Side-chain preferences of a nanobody against RuvC

An exposed strand offers a binder backbone hydrogen bonds, but the side chains around it must also be accommodated. On the crossover junction endodeoxyribonuclease RuvC of Chlorobium phaeovibrioides, such a strand lies among acidic helix residues and nonpolar patches, so a nanobody has to match both charge and shape.

Target sequence: MVVLGIDPGSLATGYGVVSGDGRESFRALSCGLIRLHPRKSHAVRVGEIYRELSELIGELKPDRVAIETAFVGKNVQSALKLGQVRGAIMALSFNSGVPIFEYAPREVKSAVTGRGGAAKEQVAFMVASMLSLSSVPKPFDVTDALGVALCDLLRCGGGQKERQTDMKGSGGGLCGWGDFVRASPDRVL

Starting nanobody: QVQLQESGGGLVQPGGSLRLSCAASGFTLKHGKLSWVRQAPGEGREWVSDIFPGGDIIFYADSVKGRFTIARDNVKNTLYLLMDSLKSDDTAVYYCARPNFRIGPNGEPSWHWGQGTQVTVSS

The predicted pose of the binder on its target:
Amino acid sequence: MVVLGIDPGSLATGYGVVSGDGRESFRALSCGLIRLHPRKSHAVRVGEIYRELSELIGELKPDRVAIETAFVGKNVQSALKLGQVRGAIMALSFNSGVPIFEYAPREVKSAVTGRGGAAKEQVAFMVASMLSLSSVPKPFDVTDALGVALCDLLRCGGGQKERQTDMKGSGGGLCGWGDFVRASPDRVL
Amino acid sequence: QVQLQESGGGLVQPGGSLRLSCAASGFTLKHGKLSWVRQAPGEGREWVSDIFPGGDIIFYADSVKGRFTIARDNVKNTLYLLMDSLKSDDTAVYYCARPNFRIGPNGEPSWHWGQGTQVTVSS
């Protein structure tokens, strides 16, 4: 299963593409930043994020998109701009026929490190270790995107382990759009 | 049709340098990682280096770190490996590789490989 993780931002959007079976081995197929020129308008930057991710989805063909819940800051304008970026990503996922799932930062930290309160450095270290990377890639936007993709794989893989013994119509193989919507409607945007 | 073609191999003396190239046709290399892998005679394939999109996230095997430099040109759809301070242990066929984003029979991505280019380091 291939998951595209996204850490949205108005000036830089991190992405990570991970393959795995949810329990045994994970491989990073791609990761990086979509860097946006600060002098371009917000509308142009949103359009560029959409275009880059659309190309990435066409090339890498992920089965799922995973995105971290937005952090609510003090600045209303920044929150609105981030919401517009997130909205573009949701629309892209819909138009591409790829289901999108949202995770809270504590969920990502818990899935990757076992502790919801883990520091970003600990999360980045565990992400690199789980992906067998020889060093921790920078910046945190990249490891955050990889982390949310790993979180989605672990949630899906964890259900699959028990579900293979319950093939009688329980949650076995519960990694598709329709199956996830029925089982976890609060995670569908 | 998807194809990868390596070039730039040859015979060099120890301490010499070579620049390998890998051209892709039939697909875009823009958003996936790209890899160099080598295979010495009678050996399994050994991972050499990875480069991710953007070109600033790079990993090397310990055996080549500090001597080899990987680079990519997404506009030309080309991957490079600059090899310096070559040793006899570097004698191998060098392959460029990318993940095949089609899921194989076991649900895992497979890899596309080129035909390889021979590098021979001998005194």
């Amino acid at each position: 299963m291939v998951v595209l993780g996204i850490d949205p931002g108005s000036l830089a959007t991190g992405y990570g593409v991970v393959s795995g079976d949810g329990r045994e081995s994970f491989r990073a197929l791609s990761c990086g930043l979509i860097r946006l020129h600060p002098r371009k308008s917000h509308a142009v930057r949103v359009g560029e994020i959409y275009r880059e991710l659309s190309e990435l989805i066409g090339e890498l063909k992920p089965d799922r998109v995973a995105i971290e819940t937005a952090f609510v800051g003090k600045n209303v304008q920044s929150a609105l701009k981030l919401g517009q970026v997130r909205g573009a990503i949701m629309a892209l996922s819909f138009n591409s026929g790829v289901p999108i799932f949202e995770y809270a930062p504590r969920e990502v930290k818990s899935a990757v490190t076992g502790r919801g309160g883990a520091a970003k450095e600990q999360v980045a270290f565990m992400v690199a270790s789980m992906l067998s990377l020889s060093s921790v890639p920078k910046p945190f936007d990249v490891t955050d995107a990889l982390g949310v993709a790993l979180c989605d794989l672990l949630r899906c893989g964890g259900g699959q382990k028990e579900r293979q013994t319950d093939m009688k119509g329980s949650g076995g193989g519960l990694c598709g759009w329709g199956d996830f919507v029925r089982a976890s409607p609060d995670r569908v945007l | 049709q998807v194809q990868l073609q390596e070039s730039g191999g040859g015979l060099v003396q120890p301490g010499g340098s070579l620049r390998l190239s890998c051209a892709a046709s039939g697909f875009t290399l823009k958003h996936g990682k790209l890899s160099w892998v080598r295979q010495a005679p009678g050996e399994g394939r050994e991972w050499v280096s990875d480069i991710f999109p953007g070109g600033d996230i790079i990993f090397y095997a310990d055996s080549v770190k500090g001597r080899f430099t990987i680079a990519r040109d997404n506009v030309k759809n080309t991957l490079y490996l600059l090899m310096d301070s070559l040793k006899s242990d570097d004698t191998a066929v060098y392959y460029c590789a990318r993940p095949n984003f089609r899921i194989g029979p076991n649900g895992e991505p497979s890899w596309h490989w080129g035909q390889g280019t021979q590098v021979t380091v001998s005194s």

All structures and mutational effects were computed predictions, not measurements. Numbering is sequential along each chain and follows no antibody scheme. Every mutation was in the binder and was judged against the reference, the best design up to that point.

Trial 1 combined F52M+N106Y+W111Y. Phe52 lay against target Ala28, Ser30 and Cys31, Trp111 against target Arg27, and Asn106 had no stable partner. Affinity was predicted to increase, and this variant became the reference. Met52 retained target Ser30 and Cys31, Tyr111 only grazed Arg27, and Tyr106 remained free. These contacts did not explain the gain, and no single mutation could be credited.

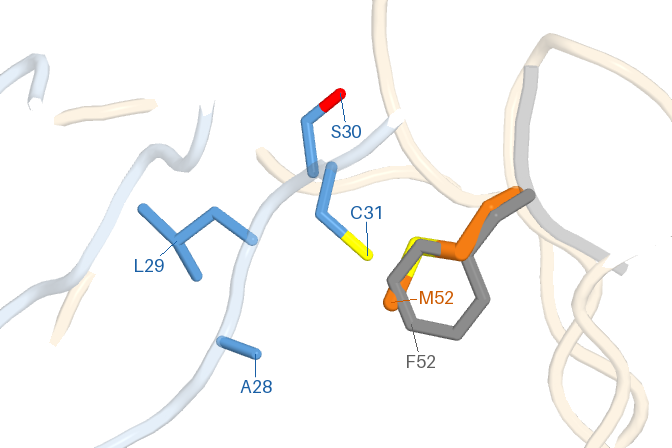
F52M beside target Ala28, Ser30 and Cys31, with the old side chain gray, the new one orange and target residues blue. The close-ups each come from a single predicted structure, whose polar contacts are dashed; the text counts only contacts that most of the models share.

Trial 2 introduced K30R+H31R+G107I. Lys30 formed salt bridges with target Glu52 and Glu55, His31 rested on the same helix, and Gly107 brushed target Asp21. The predicted effect was neutral, and the reference stood. Arg31 took over the salt bridges but approached the like charge of target Arg51, while Ile107 met target Val2, Lys61 and Asp63. Gains and costs may have cancelled.

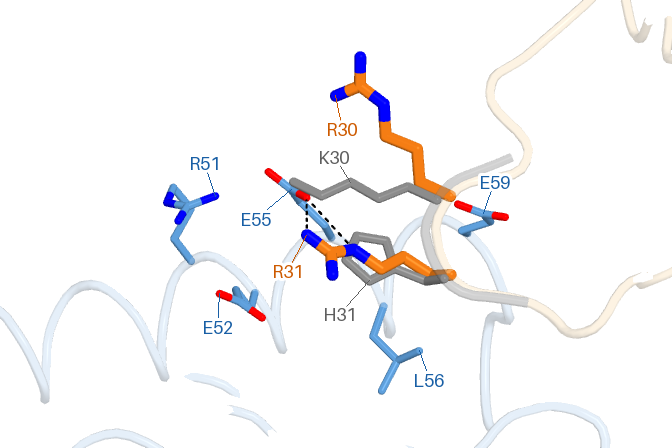
K30R and H31R with target Arg51, Glu52, Glu55 and Glu59.

Trial 3 tested P53S, at a proline in light contact with target Tyr15, Ser30 and Cys31. The mutation hurt computed binding and was dropped. Ser53 hydrogen-bonded to those same residues, but perhaps not well enough to repay the loss of bound water or of proline's rigidity.

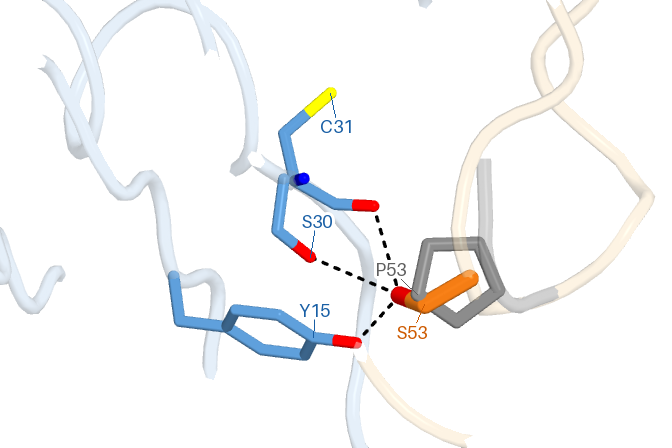
P53S with target Tyr15, Ser30 and Cys31.

In trial 4, H31Q replaced a histidine that lay against target Glu55 and Leu56 and hydrogen-bonded to Glu59. The variant was predicted to be a poorer binder than the reference. The pose shifted, Gln31 traded target Glu55 for Leu60, and binder Lys30 lost its bridge to target Glu52. Histidine may therefore help align CDR1 with the acidic helix.

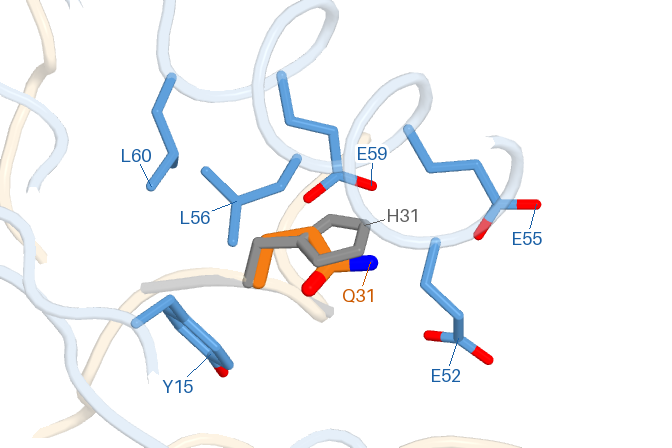
H31Q with target Glu55, Leu56, Glu59 and Leu60, the old binder superposed on the new pose.

Trial 5 made I58S, where isoleucine only skimmed target Ser135. Incorporating it was expected to reduce affinity slightly. Ser58 kept that marginal contact, but binder Lys30 again lost target Glu52, suggesting an indirect effect.

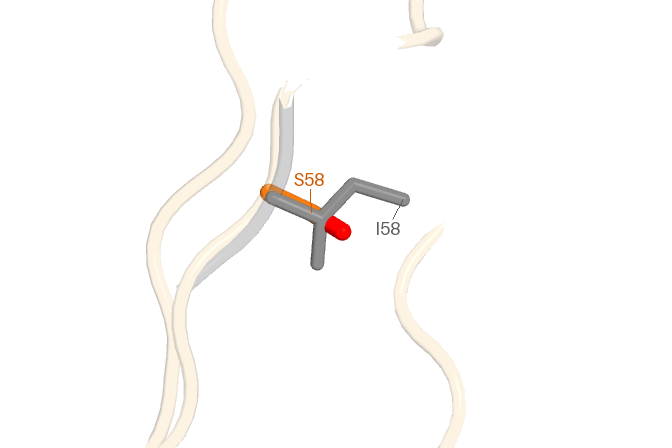
I58S, with no target residue near enough to draw.

Trial 6 combined F59L+I103N+G107H. Phe59 sat against target Leu133 and Pro137, while Ile103 and Gly107 made little or no contact. Modelled affinity decreased. Leu59 no longer reached target Pro137, Asn103 met target Lys61, and His107 grazed the target's N terminus. Losing the broad aromatic ring was a plausible cause, though it was not isolated.

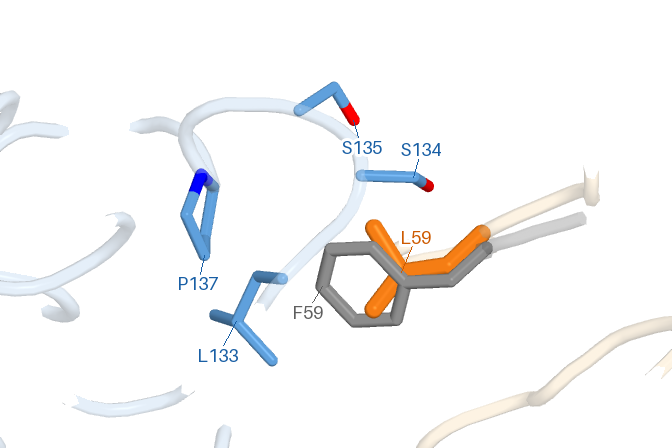
F59L with target Leu133, Ser135 and Pro137.

Trial 7 tested P99Y, at a CDR3 proline resting on target Leu29. The effect was a large reduction in predicted binding. The nanobody adopted a different pose, with Tyr99 against target Ala111, Thr113 and Gly114. The original arrangement probably had no room for tyrosine.

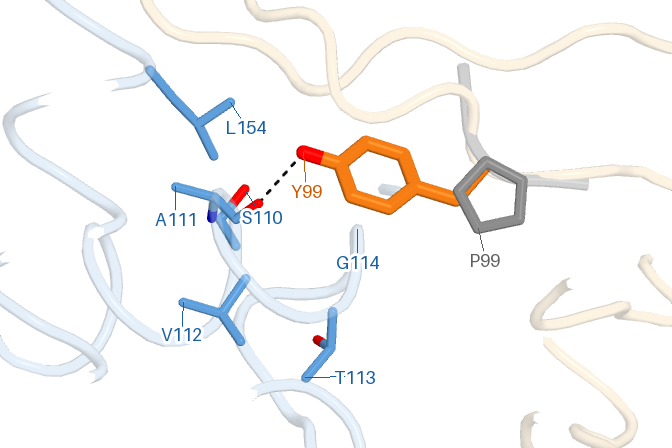
P99Y with target Ala111, Thr113 and Gly114, the old binder superposed on the new pose.

Trial 8 introduced G32Y, where glycine lightly touched target Leu29, Ser30, Glu59 and Leu60. It neither helped nor hurt computed binding and was not retained. Tyr32 hydrogen-bonded to target Glu59 and leaned on Leu60, but neighbouring binder residues His31 and Lys33 lost contacts, possibly offsetting the gain.

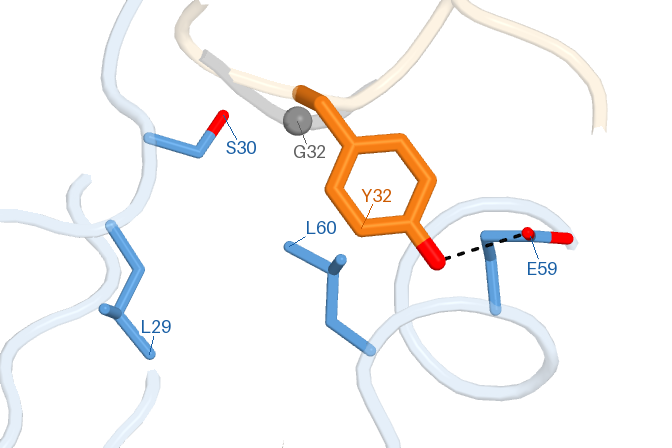
G32Y with target Leu29, Ser30, Glu59 and Leu60.

Trial 9 made G32Y+M52E+P105G. Gly32 had only those light contacts, Met52 covered target Ser30 and Cys31, and Pro105 had no lasting partner. This was predicted to be a far poorer binder, and no reliable pose emerged. Burying a glutamate's charge against the strand may have been costly, but there were no contacts to confirm this.

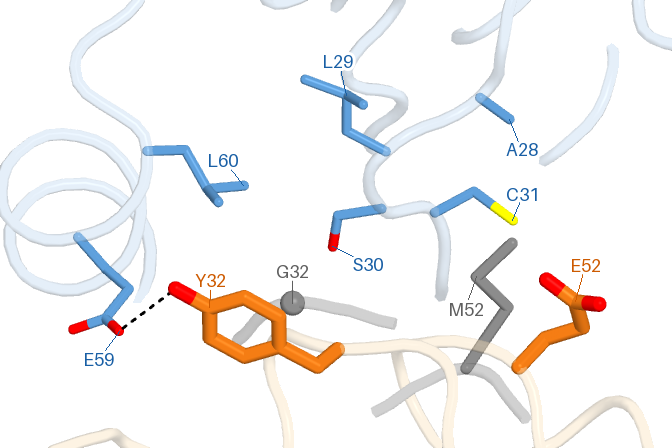
G32Y and M52E with target Ser30, Cys31, Glu59 and Leu60.

Trial 10 made G32Y+F101P+P105G. Gly32 and Pro105 were as before, and Phe101 lay on target Leu29 and Leu60. The combination was expected to boost affinity and became the reference. In a shifted pose, Tyr32 hydrogen-bonded to the side chain and backbone of target Glu59, Pro101 kept target Leu60, and Gly105 stayed free. The backbones of binder Asn100 and Ser110 also engaged target Arg27. Since G32Y alone was neutral, reshaping of CDR3 probably contributed.

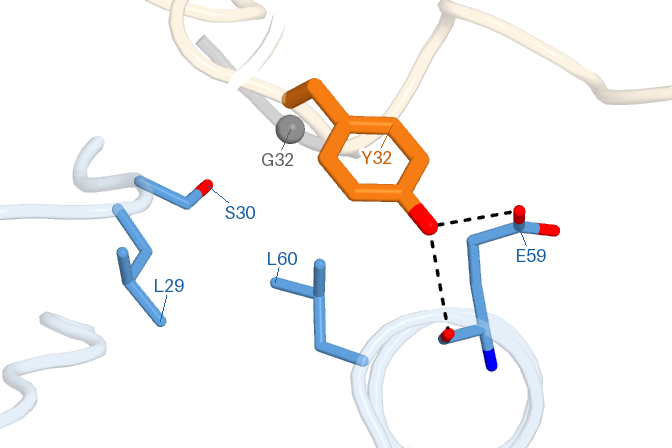
G32Y beside target Leu29, Ser30, Glu59 and Leu60.

Trial 11 tested Y32F+P53S+D56G. Tyr32 bonded to target Glu59, Pro53 grazed target Tyr15, Ser30 and Cys31, and Asp56 had no stable contact. Predicted affinity stayed put, as did the reference. Phe32 kept the packing without the hydrogen bonds, while Ser53 formed its earlier bonds and binder Gly54 paired with the backbone of target Cys31. These changes may have balanced.

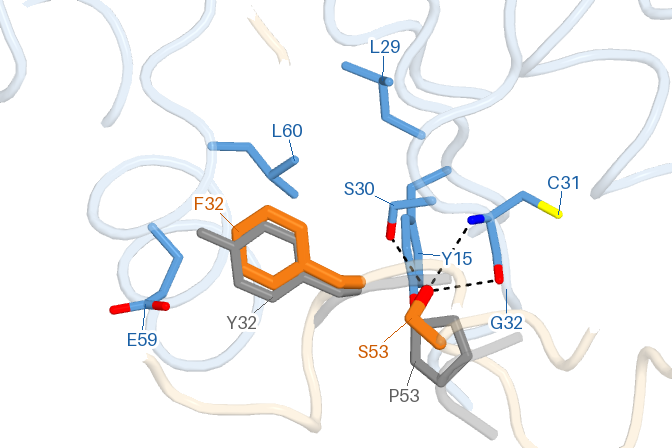
Y32F and P53S with target Tyr15, Ser30, Cys31, Glu59 and Leu60.

In trial 12, M52L replaced the methionine lying across target Ser30 and Cys31. The modelled effect on binding was a large reduction. Leu52 kept only target Cys31, binder Lys33 lost its bond to target Ala28, and binder Ile57 left target Val142. Branched leucine probably fitted this surface less well than flexible methionine.

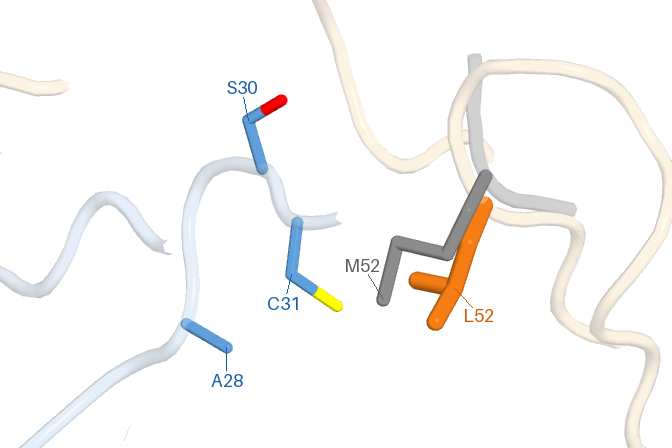
M52L with target Ala28, Ser30 and Cys31.

Trial 13 combined F59Q+P101Y+R102Q. Phe59 contacted target Leu133 and Pro137, Pro101 touched target Leu60, and Arg102 formed a salt bridge with target Asp63. The set greatly hurt computed binding and left the pose uncertain. Lost nonpolar packing, a lost charge pair or an altered loop could each have contributed.

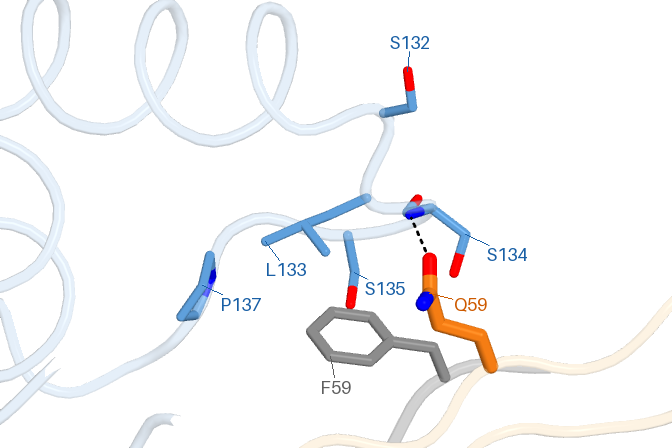
F59Q with target Leu133, Ser135 and Pro137.

Trial 14 introduced G104P, at a glycine with no persistent target contact. The variant was predicted to be a better binder and became the reference. Pro104 only brushed target Ser19, Gly20 and Arg27, but the backbones of binder Ile103 and Gly105 now bonded to that arginine, and binder Pro101 reached target Leu29. Proline probably held CDR3 in a suitable shape.

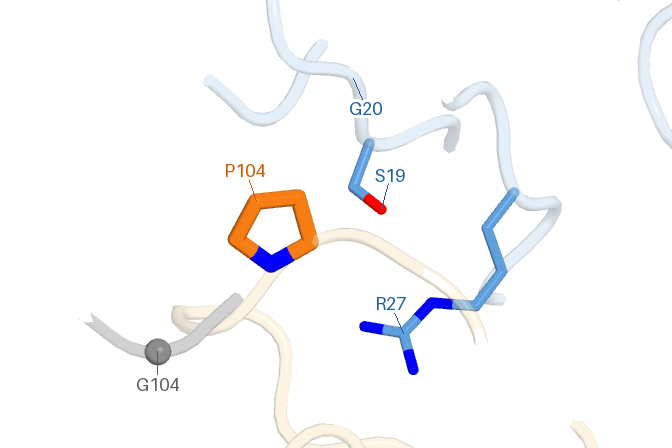
G104P with target Ser19, Gly20 and Arg27, the old binder superposed on the new pose.

Trial 15 tested P104W, replacing that proline and its faint contacts. The mutation was expected to reduce affinity. Trp104 hydrogen-bonded to target Ser19 and spread over nearby residues, including Phe26 and Arg27. However, binder Tyr32 lost a bond to target Glu59, Asn100 its bond to target Arg27, and Pro101 its contact with target Leu29. Loop shape apparently mattered more than added surface.

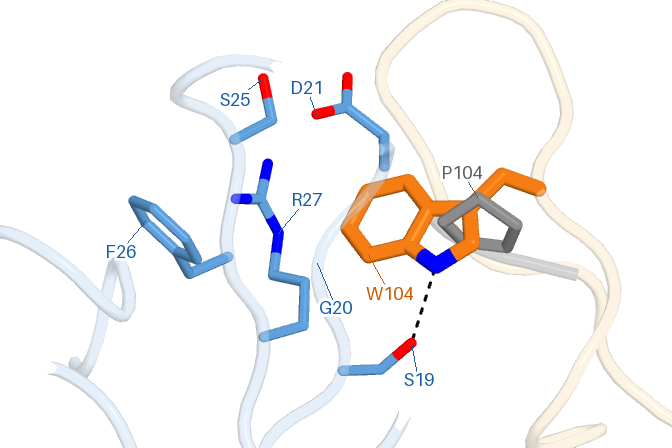
P104W with target Ser19, Gly20, Asp21, Ser25, Phe26 and Arg27.

The best design overall came from trial 14 and carried G32Y+F52M+F101P+G104P+P105G+N106Y+W111Y. It was predicted to bind far better than the start, with a confidently modelled interface.

Final nanobody: QVQLQESGGGLVQPGGSLRLSCAASGFTLKHYKLSWVRQAPGEGREWVSDIMPGGDIIFYADSVKGRFTIARDNVKNTLYLLMDSLKSDDTAVYYCARPNPRIPGYGEPSYHWGQGTQVTVSS

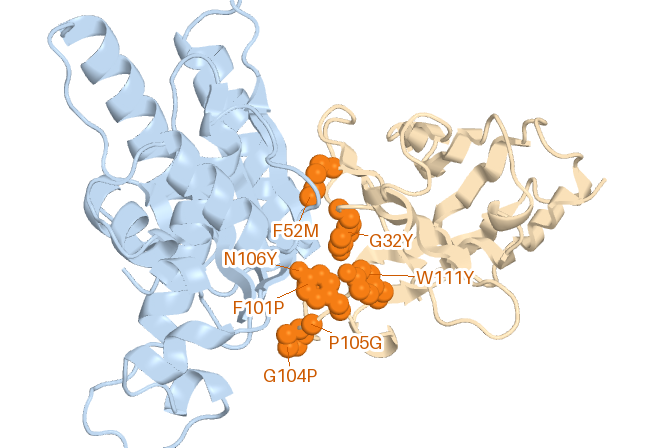
The final complex, with the target pale blue, the binder pale orange and side chains differing from the start as orange spheres.

The predictions favored a binder that held the target strand from Arg27 to Cys31 together with its flanks. On the strand, this meant Lys33 bonding to the target backbone, methionine at binder position 52 and compact Pro99 against target Leu29. The acidic helix suited a positive CDR1 residue such as Lys30, with His31 alongside and an aromatic ring tolerated at position 32. The better designs also kept aromatic Phe59 on target Leu133 and Pro137, and the best paired basic Arg102 with target Asp63. In CDR3, Pro104, in a loop already carrying Pro101 and Gly105, appeared to present backbone groups to target Arg27. The predictions disfavored leucine and possibly glutamate at binder position 52, glutamine at 31, serine alone at 53 or, mildly, at 58, and bulky rings at 99 or 104, even where these added contacts.